The starting design is an antibody Fv that sits across helices and a strand of a diacylglycerol kinase family protein from Sphingomonas sp. All structures and binding outcomes here are computed predictions, not measurements.

Target: MDTLPRSAALVVNTKSRRGQDAFRDACRLLREAGVELISAHPVPKPDQLVKTVCEVVRDGAPMVIIGGGDGSLSSSVDHLVGTDAVFAVLPLGT

Starting design: VH: QVQLVQSGAEMKKPGASVKVSCKASGYISPNDYMHWVRQAPGQGLEWMGWINMSSGETNYAQKFQDWVTMTRDTSINTAYMELRLRSDDTAVYYCARGRVAYLPNLLLDWGQGTLVTVSS VL: DIQMTQSPSFLSASVGDRVTITCRASQGVGIYLAWYQQKPGKAPKLLIYAAEVWKRGVPSRFGGSGSGTEFTLTISSLQPEDFATYYCQQTYSDPATFGPGTKVEIK

This is the structural model for those sequences.
């Protein structure tokens, strides 16, 4: 098993009710898995998603967990090439 | 970690103005909002409005629209709240930091509060 | 504007008791609800946001639940340091409105 950071920031697109439910599920699942959430960000405005991820990286999050649908996850990660943070994707249904 | 330090207590008469400062130190995001919240003695919390620390854009609660002015000085990371005082404006005035990237109205860090006493 | 109410306005409980505080919004706010603790003479402190996510460092005895228009804050085993007033706040829209508060006293 890789030695992943045990603390992370969570960022989820919560524009929809499904996204809000996914955010709650992600928080619960990560805590049950023993991940310390430094911060958790329900982002209701999709155009703020990349900005939110950049800010948590600047805050020094050792890992950033991005939850949501396949399309929005791809575009978020494309803006983060060249950073030192570990990125993980949490598929939350859709 | 962010710290917010407010100016000291003020005693004023009705009709005067007060200008409360709130200096932020630590990590400051370009998308930080500074909110102002007041609390009359023995009462609850009342939101007054916010200023975008980057753009200077403001949004005031309707009750305060004609009475409050919020400004900031980005060179010293300081927000200001100026209020034209009426006799019922005695309260502790708090600044509180929000971030667009989180939830804009979530108040992550609070100043220590500034007591403004209005007496005849 | 979204009006917030809380119940009870005041409660008195013993150390170790389970305490529940209810917050209601006049219209749906999704999960966008925060809870603050304020001790006498101090600024409020954020406890819980997004209805049930507690801020880093908040004791695990604090829990939040709810969505839409009805929310609860629970303290599972009340401690002497939990004597405070608790405020809910909707973070859904401007103006950011608070509940009137619930004062918790320790017997």
């Amino acid at each position: 098993m890789d030695t992943l950071p045990r603390s992370a920031a969570l960022v989820v697109n919560t524009k929809s009710r499904r996204g809000q439910d996914a955010f709650r599920d992600a928080c619960r699942l990560l805590r049950e898995a023993g991940v310390e959430l430094i911060s958790a960000h329900p982002v209701p405005k999709p155009d703020q998603l990349v900005k939110t991820v950049c800010e948590v990286v600047r805050d020094g999050a050792p890992m950033v967990i991005i939850g949501g649908g396949d399309g929005s996850l791809s575009s978020s990660v494309d803006h983060l090439v060249g950073t030192d943070a570990v990125f993980a994707v949490l598929p939350l249904g859709t | 970690q962010v710290q917010l330090v407010q100016s000291g207590a003020e005693m004023k008469k009705p009709g005067a103005s007060v200008k409360v400062s709130c200096k932020a130190s630590g990590y400051i995001s370009p998308n930080d909002y500074m909110h102002w919240v007041r609390q009359a003695p023995g009462q609850g919390l009342e939101w007054m409005g916010w200023i975008n620390m980057s753009s200077g854009e403001t949004n005031y609660a309707q009750k305060f629209q004609d009475w409050v002015t919020m400004t900031r000085d980005t060179s010293i990371n300081t927000a200001y709240m100026e209020l034209r005082l009426r006799s019922d404006d005695t309260a502790v005035y708090y600044c509180a930091r929000g971030r667009v990237a989180y939830l804009p109205n979530l108040l992550l860090d609070w100043g220590q509060g500034t007591l403004v006493t209005v007496s005849s | 504007d979204i009006q917030m109410t809380q119940s009870p306005s005041f409660l008195s409980a013993s150390v170790g008791d389970r305490v529940t505080i209810t917050c209601r919004a006049s219209q749906g706010v999704g999960i966008y609800l925060a809870w603050y603790q304020q001790k006498p003479g101090k600024a409020p402190k954020l406890l819980i946001y997004a209805a049930e996510v507690w801020k880093r460092g908040v004791p695990s005895r604090f829990g939040g639940s709810g969505s839409g228009t009805e929310f609860t804050l629970t303290i599972s085993s009340l401690q002497p340091e939990d004597f405070a007033t608790y405020y809910c706040q909707q973070t859904y829209s401007d103006p950011a409105t608070f509940g009137p508060g619930t004062k918790v006293e320790i017997k």

Binder residues are marked HC (heavy chain) or LC (light chain) and numbered sequentially along each chain; unmarked residues are the target's. HC R99 forms salt bridges with E55 and D59 on one helix, while HC Y102 and HC L103 lie against H41, P42 and P44. The light chain covers helical Q20, F23 and R24 and hydrogen-bonds to the strand at A40.

LC Y32→V is likely a setback. This CDR-L1 tyrosine hydrogen-bonds to the side chain and backbone of T14 and rests against Q20 and P44. Valine has neither its reach nor its hydroxyl, a plausible cause, though the variant cannot be placed reliably.

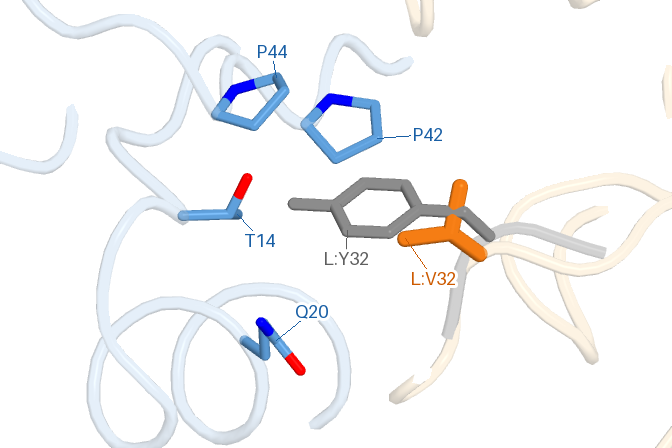
LC Y32→V near T14, Q20 and P44, with the old side chain gray, the new one orange and target residues blue. Each close-up shows one of several predicted models, with close polar atoms joined by dashes; a bond that most other predictions lack is treated as absent in the text.

Our model suggests that LC I31→T greatly hinders recognition of the target. Isoleucine lies against Q20, F23 and R24, and its backbone hydrogen-bonds to Q20. No dependable structure emerges for threonine, but a smaller, polar side chain probably suits the F23 ring poorly.

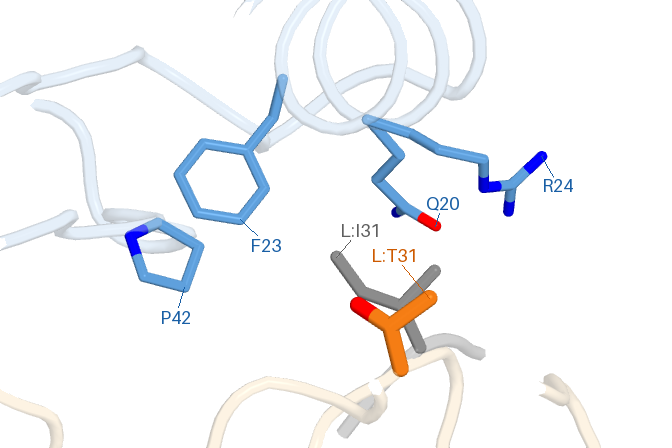
LC I31→T beside Q20, F23 and R24.

In the LC I31→W variant, the predicted interaction with the target is weakened. Tryptophan offers ample nonpolar surface for F23, yet its placement is uncertain. Together with threonine, it suggests that this site depends on shape as well as hydrophobicity.

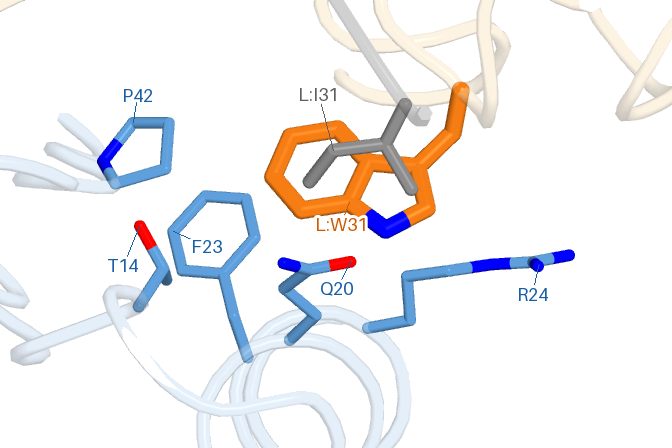
LC I31→W among Q20, F23, R24 and P42.

HC V100→L / HC A101→P / HC L106→T is likely an improvement and becomes the running best. These CDR-H3 residues make little direct contact in this model: HC L100 and HC T106 hold nothing steadily, and proline only grazes T52, giving up alanine's backbone hydrogen bond. Elsewhere, LC I31 and LC A50 gain P42 and LC V53 gains A40, while HC Y27 leaves D59 and LC Y32 loses Q20 and the T14 backbone. Proline may stiffen the loop and reseat the Fv, but no single mutation can be credited.

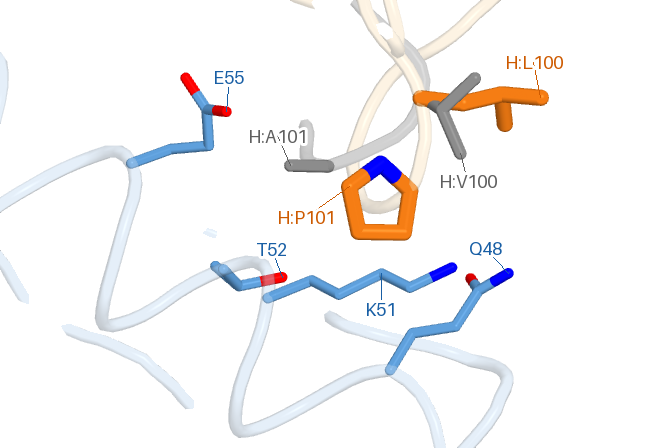
HC V100→L / HC A101→P near Q48, K51, T52 and E55.

Our model suggests that LC V53→Y severely hinders recognition. In the running best, this CDR-L2 valine fits against F23 and A40. Tyrosine may be too bulky there, although the design yields no trustworthy arrangement to confirm it.

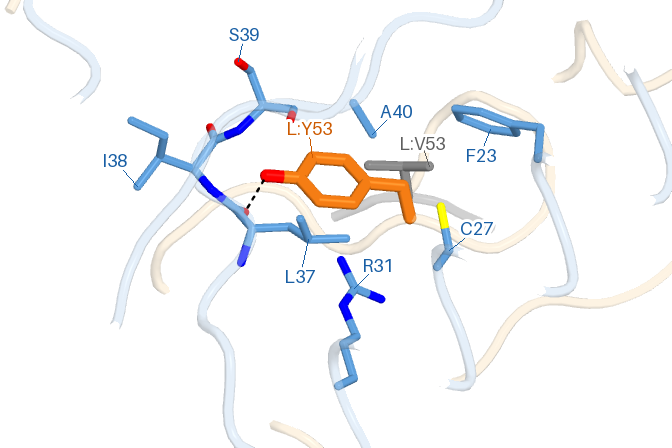
LC V53→Y near F23, C27, R31 and A40.

In the HC Y27→W / LC Y49→W / LC E52→Q variant, the modelled interaction is weakened. HC W27 stays against R58 without tyrosine's hydrogen bond, and LC W49 trades a bond to the A40 backbone for packing along A40, H41 and P42. LC Q52 still touches R24, while LC A50 loses F23. The missing hydroxyls may be responsible, as may the lost negative charge beside R24.

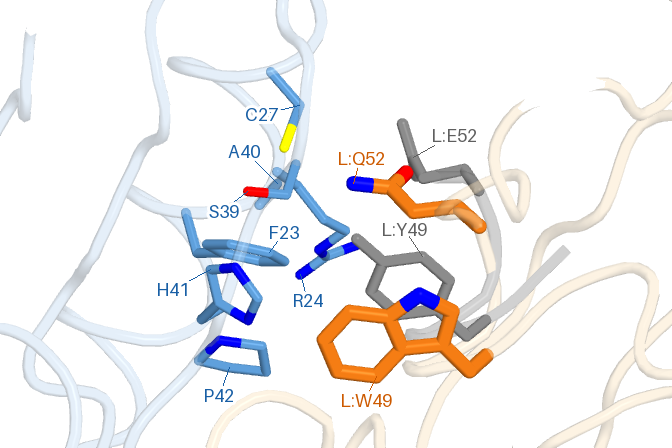
LC Y49→W / LC E52→Q with R24, A40, H41 and P42.

HC Y102→H / LC Y32→F is likely a setback. Histidine keeps contact with H41, adds a hydrogen bond to it and reaches T52, and HC N31 engages K51. Phenylalanine still covers P42 and P44 but cannot bond to T14. The new contacts apparently fail to make up for replacing the two tyrosines.

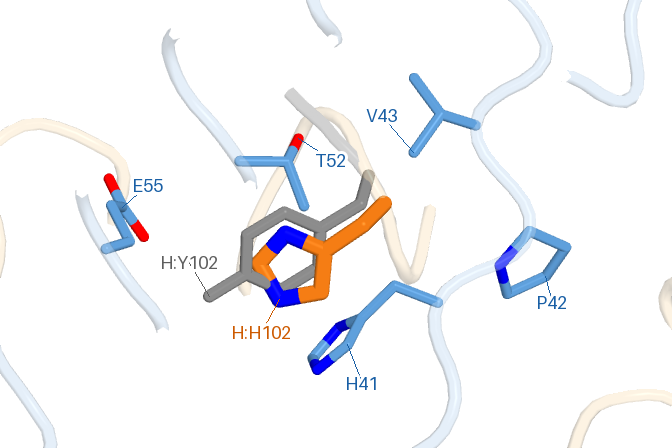
HC Y102→H near H41, P42 and T52.

Our model suggests that HC S29→Y / HC L103→Y / LC R56→N strongly hinders recognition. HC Y29 bonds to D59 where serine bonds to E55, and HC Y103 meets P44 where leucine meets P42. LC N56 forfeits arginine's salt bridge with E36 and only brushes L37 and I38. LC I31 and LC A50 also leave P42. The lost charge pair is a plausible cause, but is not tested alone.

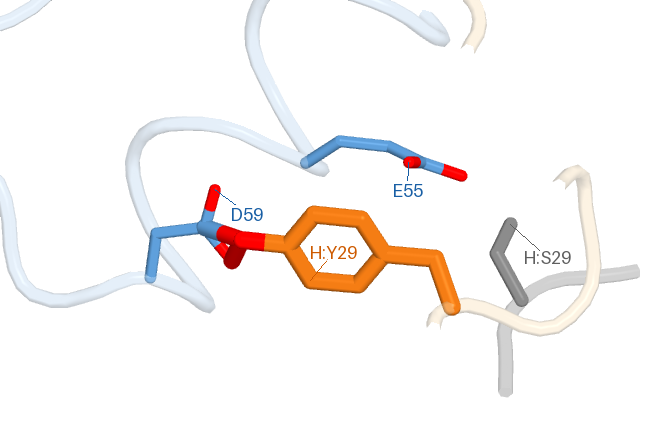
HC S29→Y beside E55 and D59.

In the LC V53→A variant, the computed interaction is weakened. Alanine keeps F23 but no longer reaches A40, against which LC Y49 now settles. Since tyrosine also fares poorly, the site seems to suit a medium-sized nonpolar side chain.

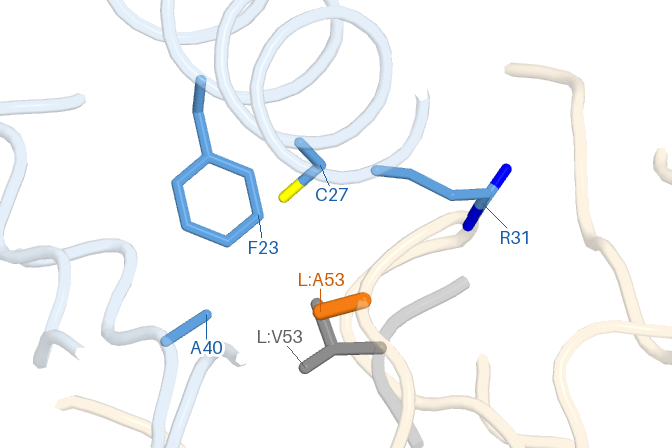
LC V53→A near F23, C27 and A40.

HC Y102→H alone is likely a setback. Tyrosine rests on H41; histidine touches H41, P42 and V43, this time without a hydrogen bond. The contacts do not explain the decline, though the larger ring may simply fit better.

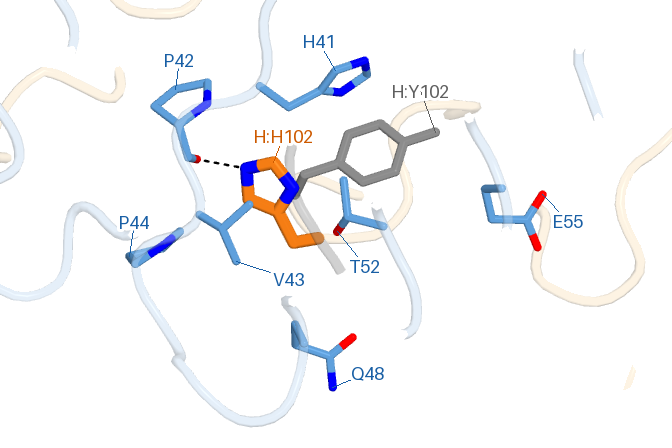
HC Y102→H with H41, P42 and V43.

Our model suggests that LC P95→T enhances recognition of the target, and it joins the running best. Neither residue at this CDR-L3 position has lasting target contact, but LC Y32 recovers its bond to the T14 backbone and its contact with Q20. The benefit is presumably indirect, with a freer CDR-L3 letting neighbouring CDR-L1 settle.

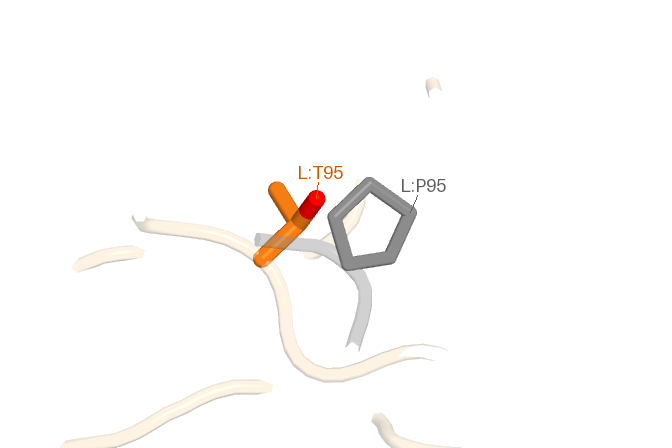
LC P95→T, with no target residue close enough to draw.

In the LC Y49→N variant, the predicted interaction is greatly weakened. This framework tyrosine hydrogen-bonds to the A40 backbone, whereas asparagine hardly reaches that residue. LC A50 also loses F23, and LC W54 loses R31. Polarity alone seems insufficient: tyrosine supplies both the length and the hydroxyl.

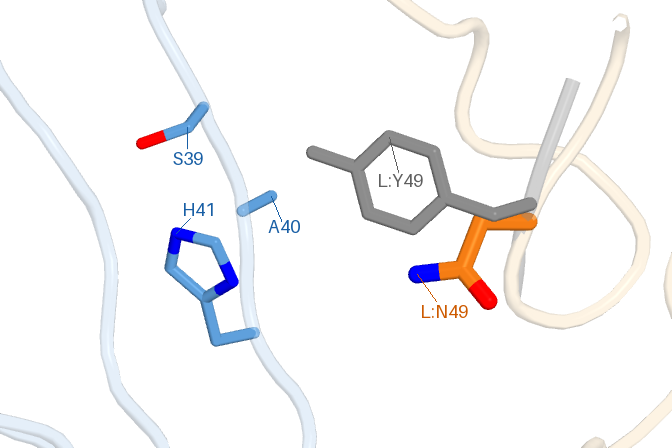
LC Y49→N beside S39, A40 and H41.

HC R99→Q is likely a major setback. Arginine pairs with acidic E55 and D59, while the shorter, neutral glutamine makes no stable contact. HC L100 and HC P101, which by now engage K51 and H41 respectively, lose those contacts too. The salt bridges probably anchor this stretch of CDR-H3.

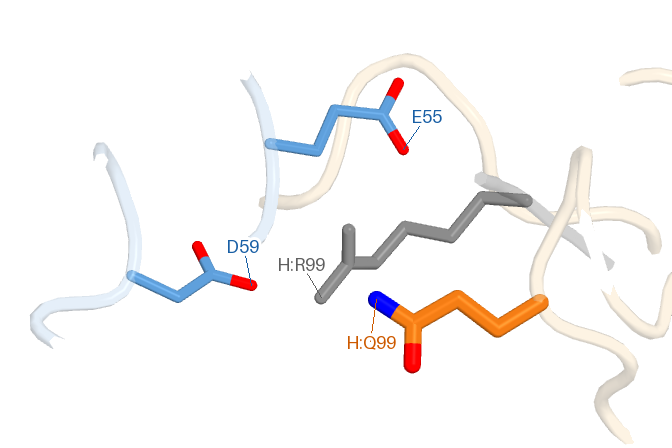
HC R99→Q near E55 and D59.

Our model suggests that HC L103→N / LC T91→V enhances recognition, and both mutations are carried into the running best. Asparagine gives up leucine's contact with P44, and neither LC T91 nor LC V91 engages the target consistently. The contacts leave the gain unexplained, and either mutation could account for it.

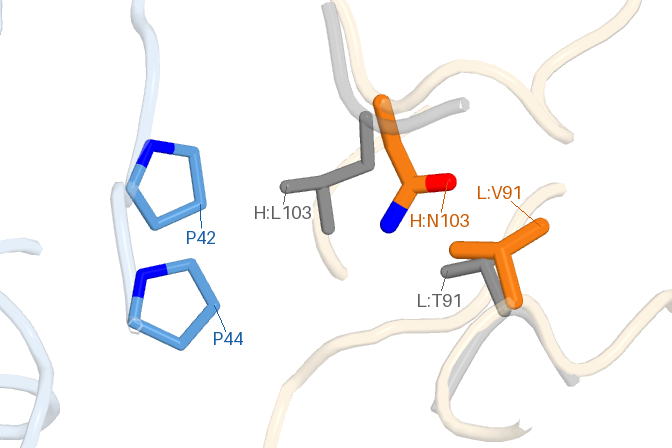
HC L103→N / LC T91→V near P42 and P44.

In the HC L100→V / HC P101→A / LC T95→P variant, which restores three starting residues, the modelled interaction is weakened. Leucine lies along K51 and E55, whereas valine meets Q48. Alanine keeps proline's backbone bond to H41 and adds one to E55, but exchanges packing against H41 and V56 for T52. LC P95 stays off the target. The result supports the earlier mutations as a group, perhaps through closer packing along the helix.

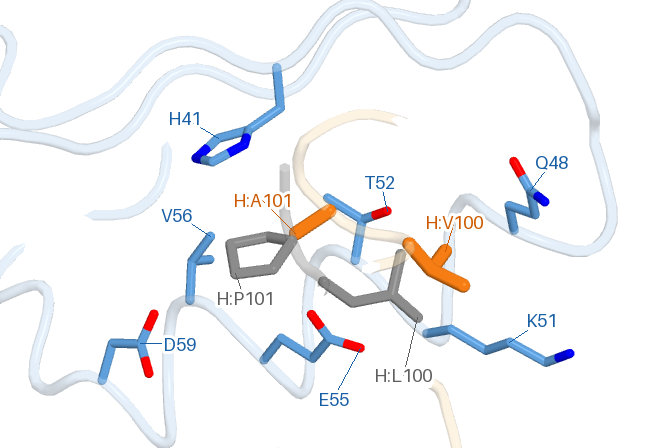
HC L100→V / HC P101→A among H41, Q48, K51, T52, E55 and V56.

LC Y32→F / LC V53→Y is likely a major setback. Phenylalanine keeps P42 and P44 and adds Q20, but loses the hydrogen bonding to T14. LC Y53 keeps F23 and trades A40 for C27 and R31, while LC A50, LC W54 and LC R56 lose F23, R31 and I38 respectively, which suggests crowding around CDR-L2. New links from LC G66 to R24 and LC D94 to K45 do not compensate.

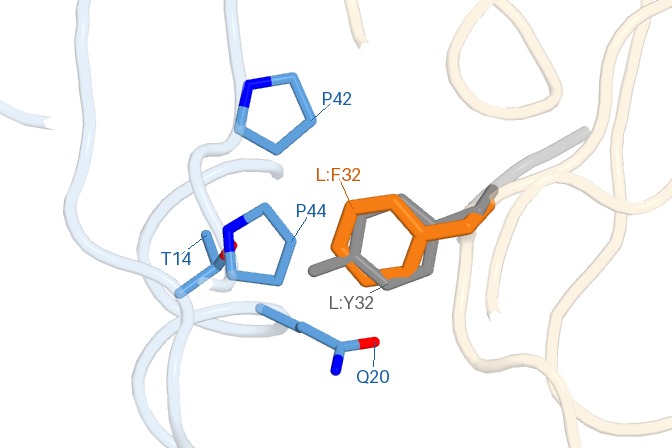
LC Y32→F with T14, Q20, P42 and P44.

The best design overall carries HC V100→L / HC A101→P / HC L103→N / HC L106→T / LC T91→V / LC P95→T. It is predicted to bind far better than the start, with moderate confidence in the modelled interface.

Final design: VH: QVQLVQSGAEMKKPGASVKVSCKASGYISPNDYMHWVRQAPGQGLEWMGWINMSSGETNYAQKFQDWVTMTRDTSINTAYMELRLRSDDTAVYYCARGRLPYNPNTLLDWGQGTLVTVSS VL: DIQMTQSPSFLSASVGDRVTITCRASQGVGIYLAWYQQKPGKAPKLLIYAAEVWKRGVPSRFGGSGSGTEFTLTISSLQPEDFATYYCQQVYSDTATFGPGTKVEIK

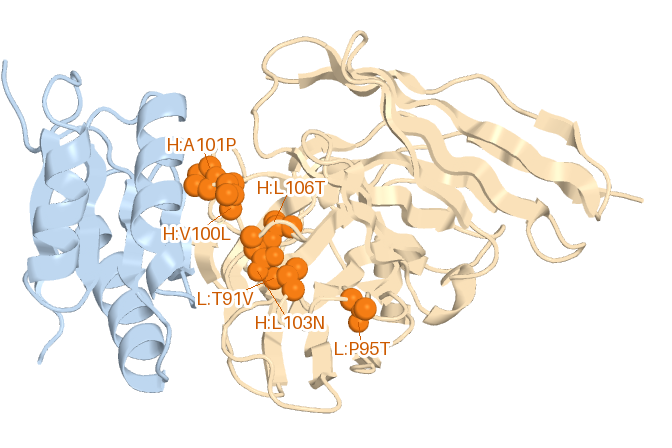
The final complex, with the target pale blue, the binder pale orange and mutated side chains as orange spheres.

Against this target, the predictions favor arginine at HC 99, facing the acidic side of the helix bearing E55 and D59. They favor tyrosines at LC 32 and LC 49, which hydrogen-bond to T14 and the A40 backbone, and tyrosine over histidine at HC 102, beside H41. Around F23, they prefer branched, medium-sized nonpolar side chains: isoleucine at LC 31 and valine at LC 53.

Support for HC L100 and HC P101 along the helix, and for LC R56 opposite E36, comes only from combined mutations. Positions without direct contact also deserve attention, since the predictions favor LC T95 and the pairing of HC N103 with LC V91.

They argue against neutralizing HC R99, replacing the hydrogen-bonding tyrosines, or making the side chains around F23 either smaller or bulkier, even when a mutation brings new contacts elsewhere.